Designing a minibinder against a sugar ABC transporter permease

The target is a protein annotated as a sugar ABC transporter permease from Nostocales cyanobacteria, and the sequence used here may be just one domain of it. The site consists of a beta strand and the helix beside it.

Target sequence: MISTSNVEITISLAELGLEQEELQTQVRKLLPILREVDGVETADVVTVEQAPPNTKAIGGFVWELLTTKINPANIKSLVGFLAKRFGNTNKKVKIKIERNKGDLNVLELEIGDVKDVEPTLKALQDFLENTK

Starting binder, 64 residues: SEEDLEEVAVMTMRLDGILIRVVYYVSKDNRLFRYYYDADTDELLKIEVWDDDADRWVVYWEAN

Modelled complex:
């Protein structure tokens, strides 16, 4: 039974079209909010040591990439929060969720430029049910 | 992919030793589809559409 293990989620802000200074400002505002979401254990900016090759880093951080550890029971609420925050922005926020990493269970979502978040939440629900 | 479909999610899962990719699309008329592919061969296996009235997925197309 693995339902009690926290899941690592990557949130990409790369497609918001923000200049680096504004990106860092927005990330500094977002992280405390993420850390207060129910079930979130951690929320951090991805470090250059954790990042994929050829990513841009400033001060040792890849400011467009956030990583969050969260109780799987709360992932749906987190995605709903992000969709509400970014849903009227005409910009894409991407979310990657890996579960049982040895089994290659991966979900990738796009939010922020969708008319209705319910189809996205349906896919998430299907993923969580199929990867218990 | 068809120009009238917006991709909203992609998942990859291993089921019974087979790596499957499922892509969720929303059409312009707000119908929800999911396309099943064999992730190793990229062969399209099945398409399902969500039936709001029946609260279930219905086969729209499948390979034979």
């Amino acid at each position: 039974m693995i339902s009690t293990s926290n899941v690592e989620i990557t949130i990409s802000l790369a497609e918001l079209g923000l200049e680096q200074e504004e990106l860092q400002t927005q990330v500094r505002k977002l992280l405390p909010i993420l850390r207060e979401v129910d079930g979130v254990e951690t929320a951090d900016v991805v470090t250059v040591e954790q990042a994929p090759p050829n990513t841009k880093a400033i001060g040792g951080f890849v400011w467009e990439l956030l990583t969050t550890k969260i109780n799987p029971a709360n992932i749906k609420s987190l995605v709903g929060f992000l969709a509400k925050r970014f849903g009227n922005t005409n910009k894409k926020v991407k979310i990657k969720i890996e579960r049982n990493k040895g089994d290659l269970n991966v979900l990738e979502l796009e939010i922020g430029d969708v008319k209705d978040v319910e189809p996205t939440l349906k896919a998430l629900q299907d993923f969580l049910e199929n990867t218990k | 992919s068809e120009e009238d479909l917006e991709e909203v999610a992609v998942m990859t899962m291993r089921l019974d030793g087979i790596l499957i990719r499922v892509v969720y699309y929303v059409s312009k008329d707000n119908r929800l589809f999911r396309y099943y592919y064999d992730a190793d061969t990229d062969e399209l296996l099945k398409i399902e559409v969500w039936d709001d009235d029946a609260d279930r997925w219905v086969v729209y197309w499948e390979a034979n």

Nothing here has been made or tested, so every structure and every effect on binding is a prediction.

The binder's first strand pairs with the target strand that runs from L104 to E110. Side chains from across the binder's sheet meet the target helix, around P119, K122, A123, D126, F127 and N130. Each variant is compared with the baseline, meaning the best design so far. Mutations always belong to the binder, and the residues they contact belong to the target.

Does T12I/K28A/L32V help or hurt? T12 makes a backbone hydrogen bond with V106, K28 sits in a loop without lasting contact, and L32, on the third strand, rests against P119 and K122. It is predicted to hurt. I12 keeps the backbone bond, but V32 no longer reaches K122, so the shorter side chain may leave the helix less well covered.

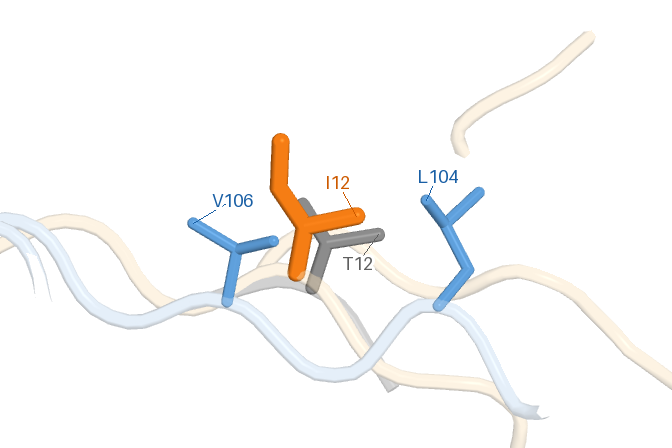
T12I near target L104 and V106, with the old side chain gray, the new one orange and target residues blue. Only one of the repeated predictions is pictured each time, with dashes for its possible hydrogen bonds; only those that persist from model to model count as bonds in the text.

If only improvements are worth keeping, does E7K/V10T qualify? On the first strand, E7 grazes E110 and V10 pairs its backbone with E108. It qualifies: predicted binding rises, and this becomes the baseline. Both contacts persist and binder V8 now packs against P119, although binder E6 comes close to the like-charged D113. Lysine and polar, strand-friendly threonine plausibly suit this acidic stretch, but their contributions cannot be separated.

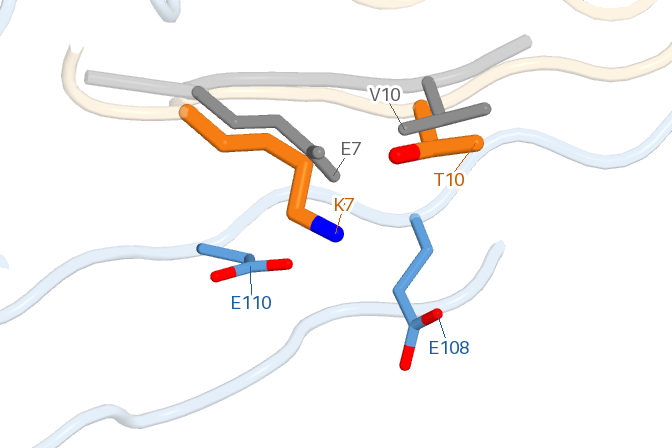
V10T and E7K with target E108 and E110.

Which binds more strongly, T12Y/W57Y or the baseline? T12 pairs with V106, and W57, on the fifth strand, lies against K122. Neither; they look equivalent in the model. Y12 preserves the pairing, and Y57 keeps K122 while adding packing and a hydrogen bond with D126. Binder M11 loses L107, however, so gains and losses may cancel.

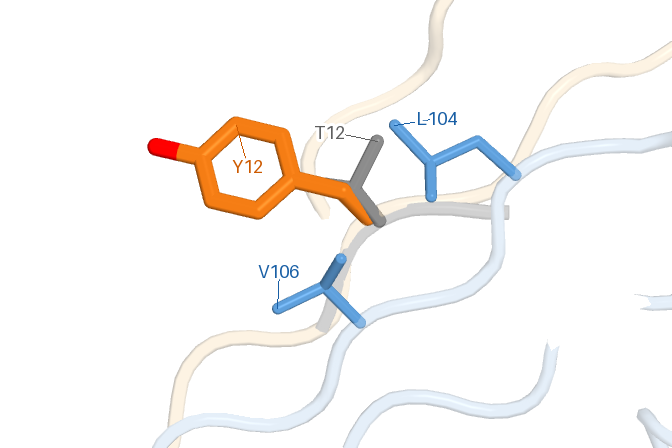
T12Y beside target L104 and V106.

In which direction does V8I/Y24R/V26A push binding? V8 pairs with E110 and touches P119. On the second strand, Y24 covers A123 and D126 and hydrogen bonds to the latter, while V26 meets P119. Predicted binding goes sharply downward. I8 keeps its contacts and R24 forms a salt bridge with D126, but A26 loses P119. Binder R34 also loses its D126 bridge, and L32 and W57 leave K122, suggesting a looser fit along the helix.

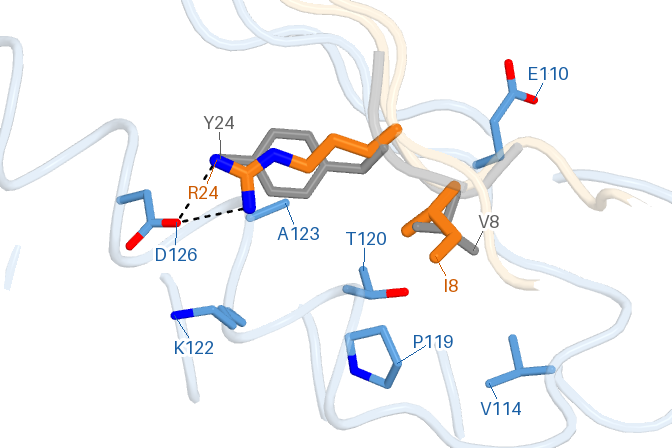
V8I and Y24R with target residues including E110, P119, A123 and D126.

Is T10P/Y24V/R34K a help or a hindrance? T10 pairs with E108, while Y24 and the third strand's R34 both engage D126. It is a severe hindrance by prediction, and the binder finds no reliable placement. Proline lacks the backbone hydrogen used in strand pairing, and both partners of D126 change too, so several causes are possible.

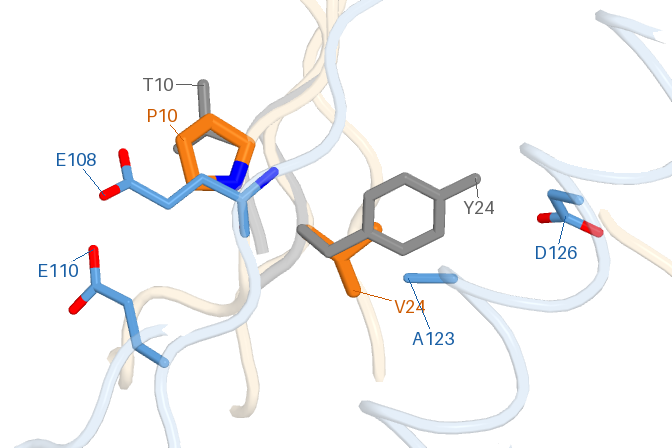
Y24V and T10P laid onto the earlier design's pose, near target E108, E110, A123 and D126.

Would T10V/M13N earn a place on a tight budget? T10 bonds to the backbone of E108, and M13, farther along the strand, leans on N130. It would not, as computed binding falls. V10 keeps the pairing, N13 hydrogen bonds to N105 instead of packing on the helix, and binder V8 shifts from P119 to D116. Losing methionine's reach or threonine's polarity could be responsible.

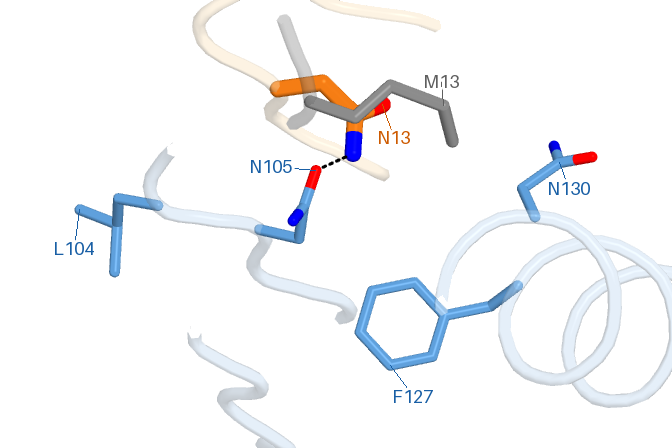
M13N among target L104, N105, F127 and N130.

How does T12V/Y24N rank against the baseline? T12 pairs with V106, and Y24 spans A123 and D126. The baseline is predicted to bind far more strongly. V12 retains the backbone bond, but N24 only brushes A123. Asparagine is probably too short to supply either the ring's packing or its hydrogen bond to D126.

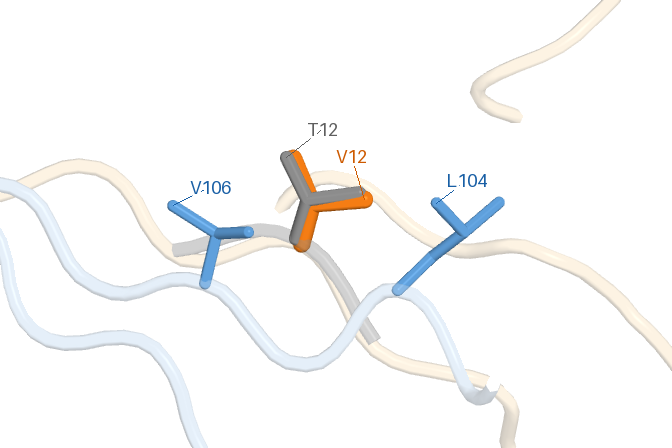
T12V next to target L104 and V106.

Which way does L19V/Y24R move binding? L19, on the second strand, contacts L104, and Y24 lies over A123 and D126. It moves steeply down in the model. V19 still meets L104 and R24 again bridges to D126, but binder V8, M13 and L32 lose P119, N130 and K122 respectively. Arginine's charge seems a poor substitute for a flat, rigid ring.

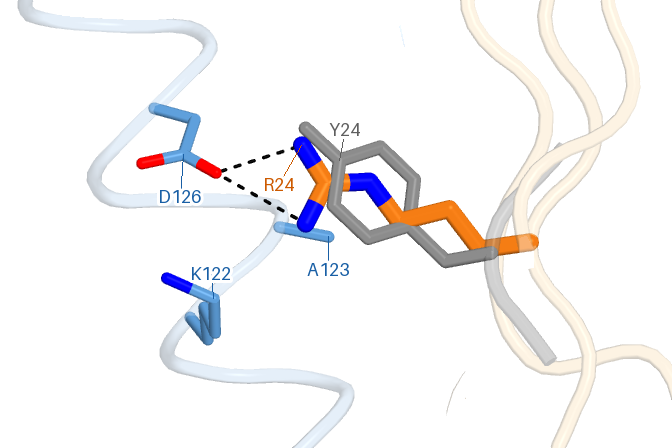
Y24R facing target K122, A123 and D126.

Does V8S/N30K/W50L help or hurt? V8 meets E110 and P119, N30 has no regular partner, and W50, on the fourth strand, packs against K122. It hurts predicted binding badly. S8 keeps its backbone bond but loses P119, and L50 hardly reaches K122. New salt bridges, including K30 with D116, apparently cannot repay the lost nonpolar packing.

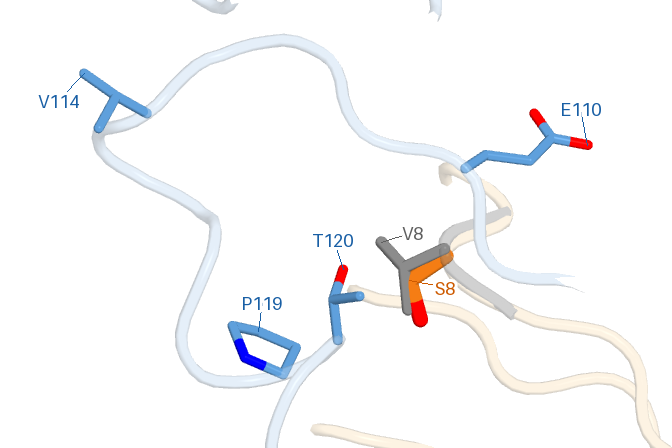
V8S near target E110, V114, P119 and T120.

Does E6K/R34T count as an improvement? E6, on the first strand, sits near the like-charged D113, and R34 forms a salt bridge with D126. No, expected binding drops a long way. K6 bridges to D116, but T34 has no lasting contact and binder V8 slips from P119 to D116. The lost arginine bridge may be worth more than the new one.

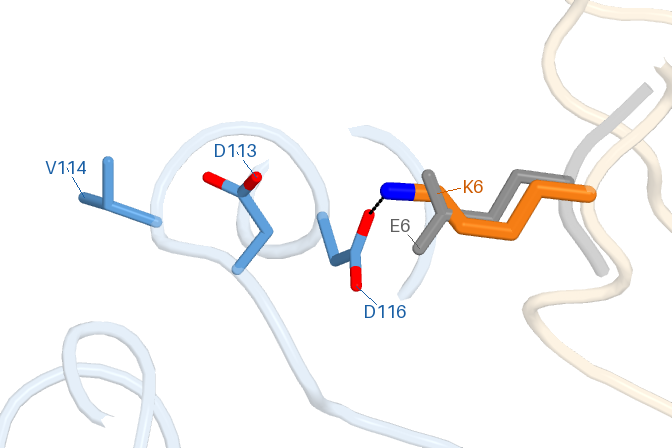
E6K with target D113, V114 and D116.

Between V8I/V23P/V58I and the baseline, which is stronger? V8 contacts E110 and P119, while V23 and V58, on the second and fifth strands, make no steady contact. The variant appears stronger in the model and becomes the baseline. I8 keeps the same partners, P23 and I58 gain none, and binder M11 loses L107. These contacts do not explain the gain, though isoleucine might fit more snugly against P119.

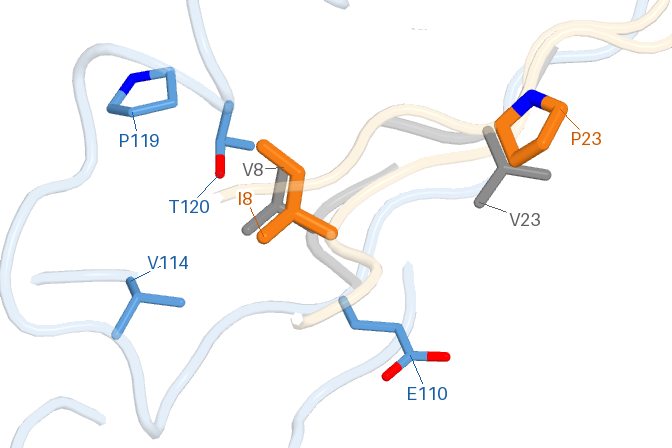
V8I and V23P, with target E110, V114, P119 and T120.

Where does I8Y/L19E send binding? I8 pairs with E110 and rests on P119, and L19 touches L104. Far downward, by prediction. Y8 adds T120 to its partners, but E19 nearly loses L104, binder V26 leaves P119, and L32 and W57 leave K122. The bulky ring may prop the sheet away from the helix, and glutamate is a poor match for leucine.

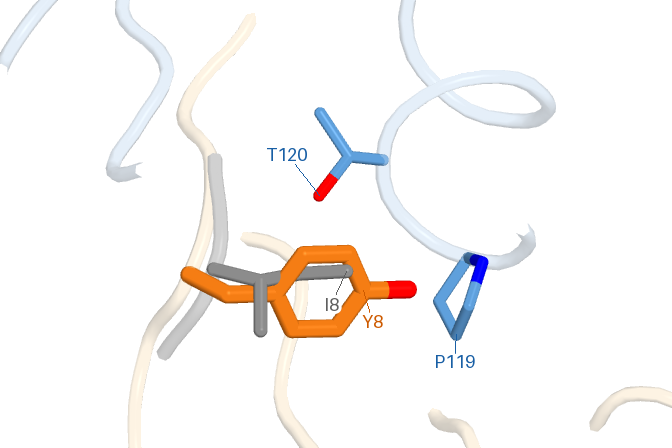
I8Y against target P119 and T120.

Will E6H/M11I help or hurt? In the current baseline E6 forms a salt bridge with K92, and M11, on the first strand, packs against F127. It is predicted to help, and both mutations carry forward. H6 packs against D116 and hydrogen bonds to it, I11 covers D126 and F127, and binder I8 gains D116, although L19 loosens from L104. Histidine removes a negative charge near acidic residues, and isoleucine favors strands, so either could contribute.

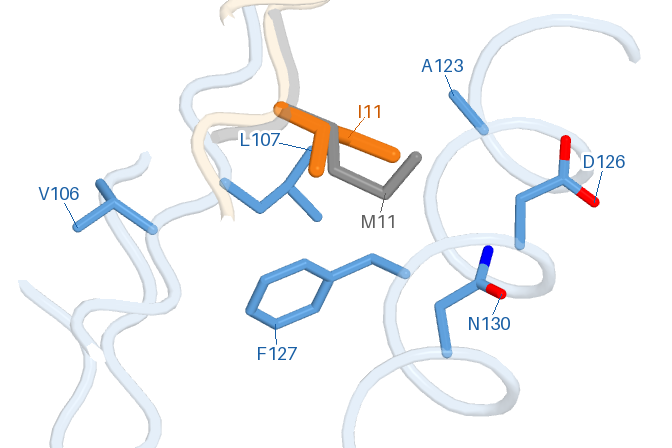
M11I among target residues including L107, A123, D126 and F127.

Is A9S/T10I/I11L worth keeping? A9, on the first strand, lightly touches L107, E108, L109 and A123, while T10 pairs with E108 and I11 meets D126 and F127. It is not; modelled binding falls steeply. S9 packs against L109, I10 keeps the pairing, and L11 trades D126 for L107. The contacts give no clear cause, but serine's hydroxyl may be unwelcome in mostly nonpolar surroundings.

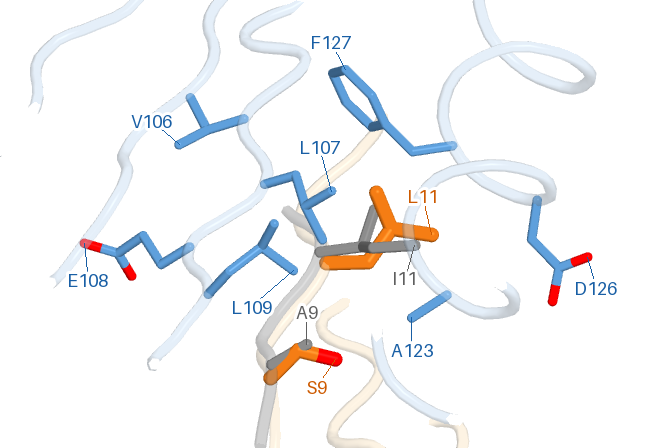
I11L and A9S with target residues including L107, L109, D126 and F127.

Which ranks higher, L19A/Y24H or the baseline? L19 now only skims L104, and Y24 still holds A123 and D126. The baseline has the stronger predicted binding. A19 also skims L104, while H24 keeps A123 but loses D126. Binder M13 leaves N130 and pairs its backbone with L104. Histidine's ring may preserve some packing, yet it lacks tyrosine's reach.

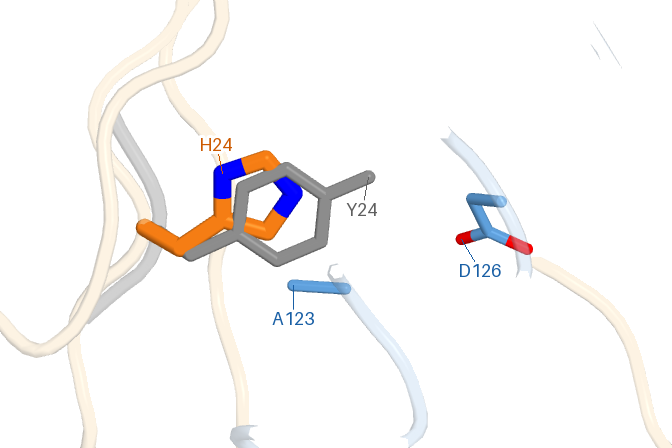
Y24H beside target A123 and D126.

In which direction does I11A/L32I push binding? I11 lies against D126 and F127, and L32 against P119 and K122. Nowhere; computed binding stays about level, and the baseline stands. I32 keeps both partners, and A11 only grazes V106, L107 and F127. Binder L19 regains L104, while Y24 loses its packing on D126. Position 11 seems to tolerate a small side chain, at least alongside I32.

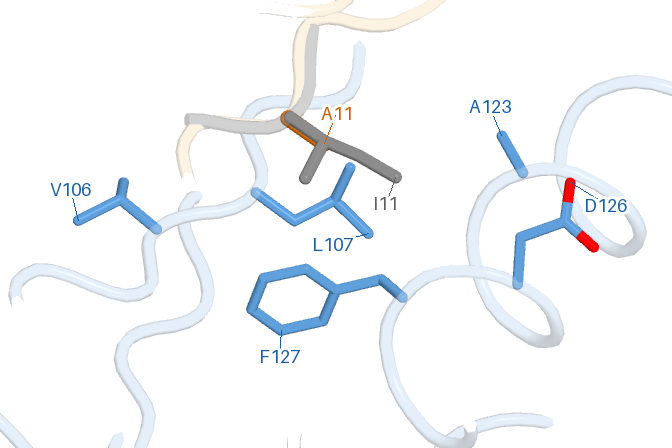
I11A near target V106, L107, A123, D126 and F127.

Does A9I/I11N do good or harm? A9 lies lightly between the target's strand and A123, and I11 packs on D126 and F127. The prediction is serious harm, with no dependable binding arrangement. Isoleucine may crowd the space around position 9, while asparagine would bring a polar group to a largely hydrophobic patch.

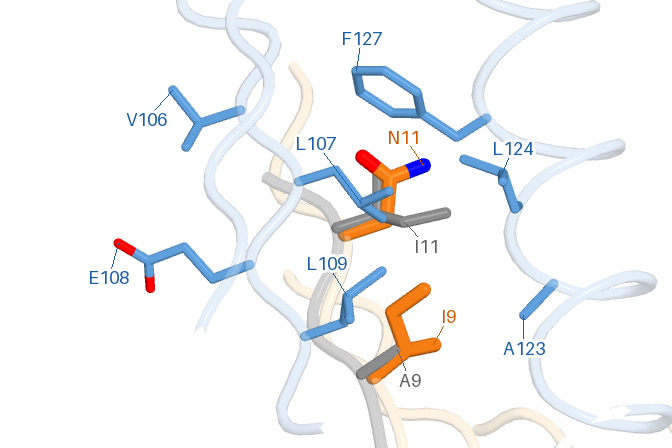
A9I and I11N with target residues including L107, L109, A123 and F127.

Does K7L/A9K make the cut? K7 just touches E110, and A9 sits close to L107, L109 and A123. It does not: predicted binding is much weaker, and the model cannot place the binder confidently. A long, charged side chain probably fits poorly at position 9, and the positive charge near E110 is gone as well.

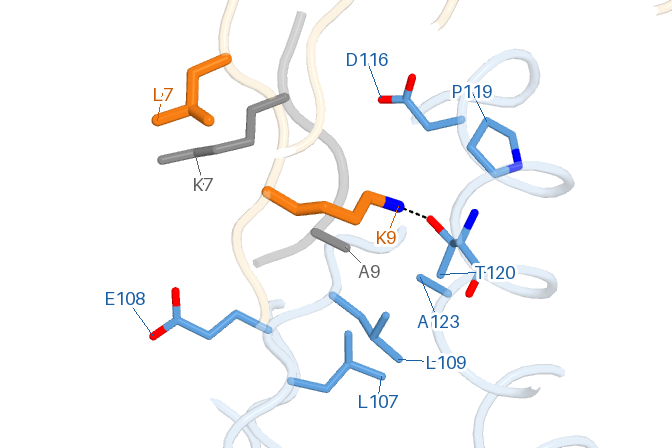
A9K and K7L with target residues including L107, E108, L109 and A123.

How does I11Y/T12A compare with the baseline? I11 contacts D126 and F127, and T12 pairs with V106. The baseline is much stronger in the model. Y11 packs against L107 and F127 and hydrogen bonds to N130, but A12 loses the backbone bond. Alanine favors strands less than threonine does, and the large ring may also disturb the pairing.

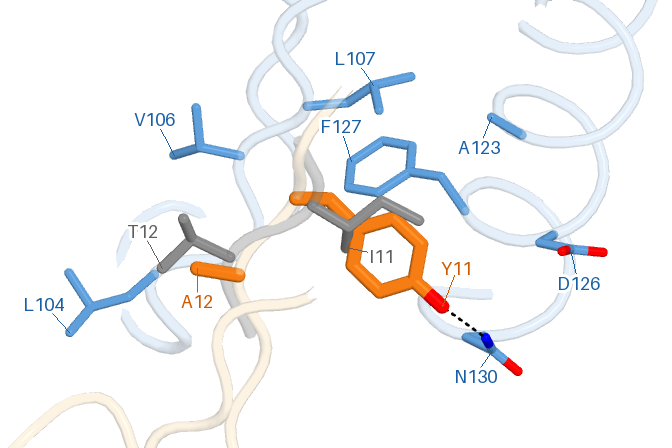
I11Y and T12A with target residues including V106, L107, F127 and N130.

The best design overall carries E6H/E7K/V8I/V10T/M11I/V23P/V58I. It is predicted to bind far better than the starting binder, and its interface is modelled with confidence.

Final binder: SEEDLHKIATITMRLDGILIRVPYYVSKDNRLFRYYYDADTDELLKIEVWDDDADRWIVYWEAN

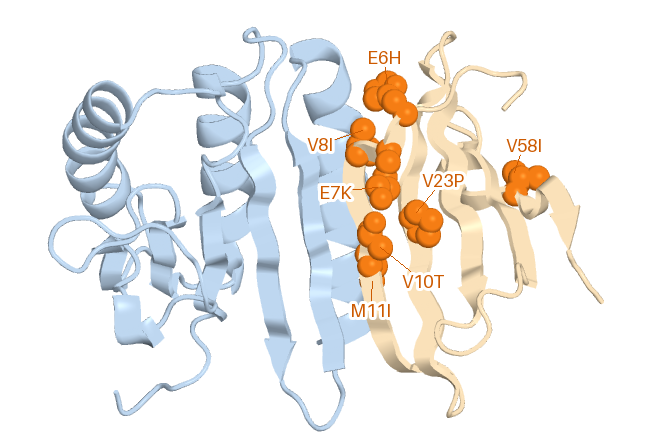
The final complex, with the target pale blue, the binder pale orange and side chains that differ from the start as orange spheres.

What, then, does this target want? Since mutations always come in groups, preferences at single positions remain inferences. The predictions favor an unbroken strand pairing, with binder positions 8, 10 and 12 bonded to target E110, E108 and V106. Along that strand they favor histidine at 6 against D116, lysine at 7, isoleucine at 8 against P119, small alanine at 9, and threonine at 10 and 12. Isoleucine suits 11 beside F127, though alanine is tolerated, and methionine at 13 reaches N130.

Against the helix, the predictions favor Y24 over A123 and D126, with R34 bridging to D126; every variant that replaces either loses ground. They also favor nonpolar cover for P119 and K122, from V26, leucine or isoleucine at 32, and the aromatic rings of W50 and W57. They weigh against proline in the pairing strand, larger or polar residues at 9, serine or tyrosine at 8, and giving up close packing in exchange for a new salt bridge.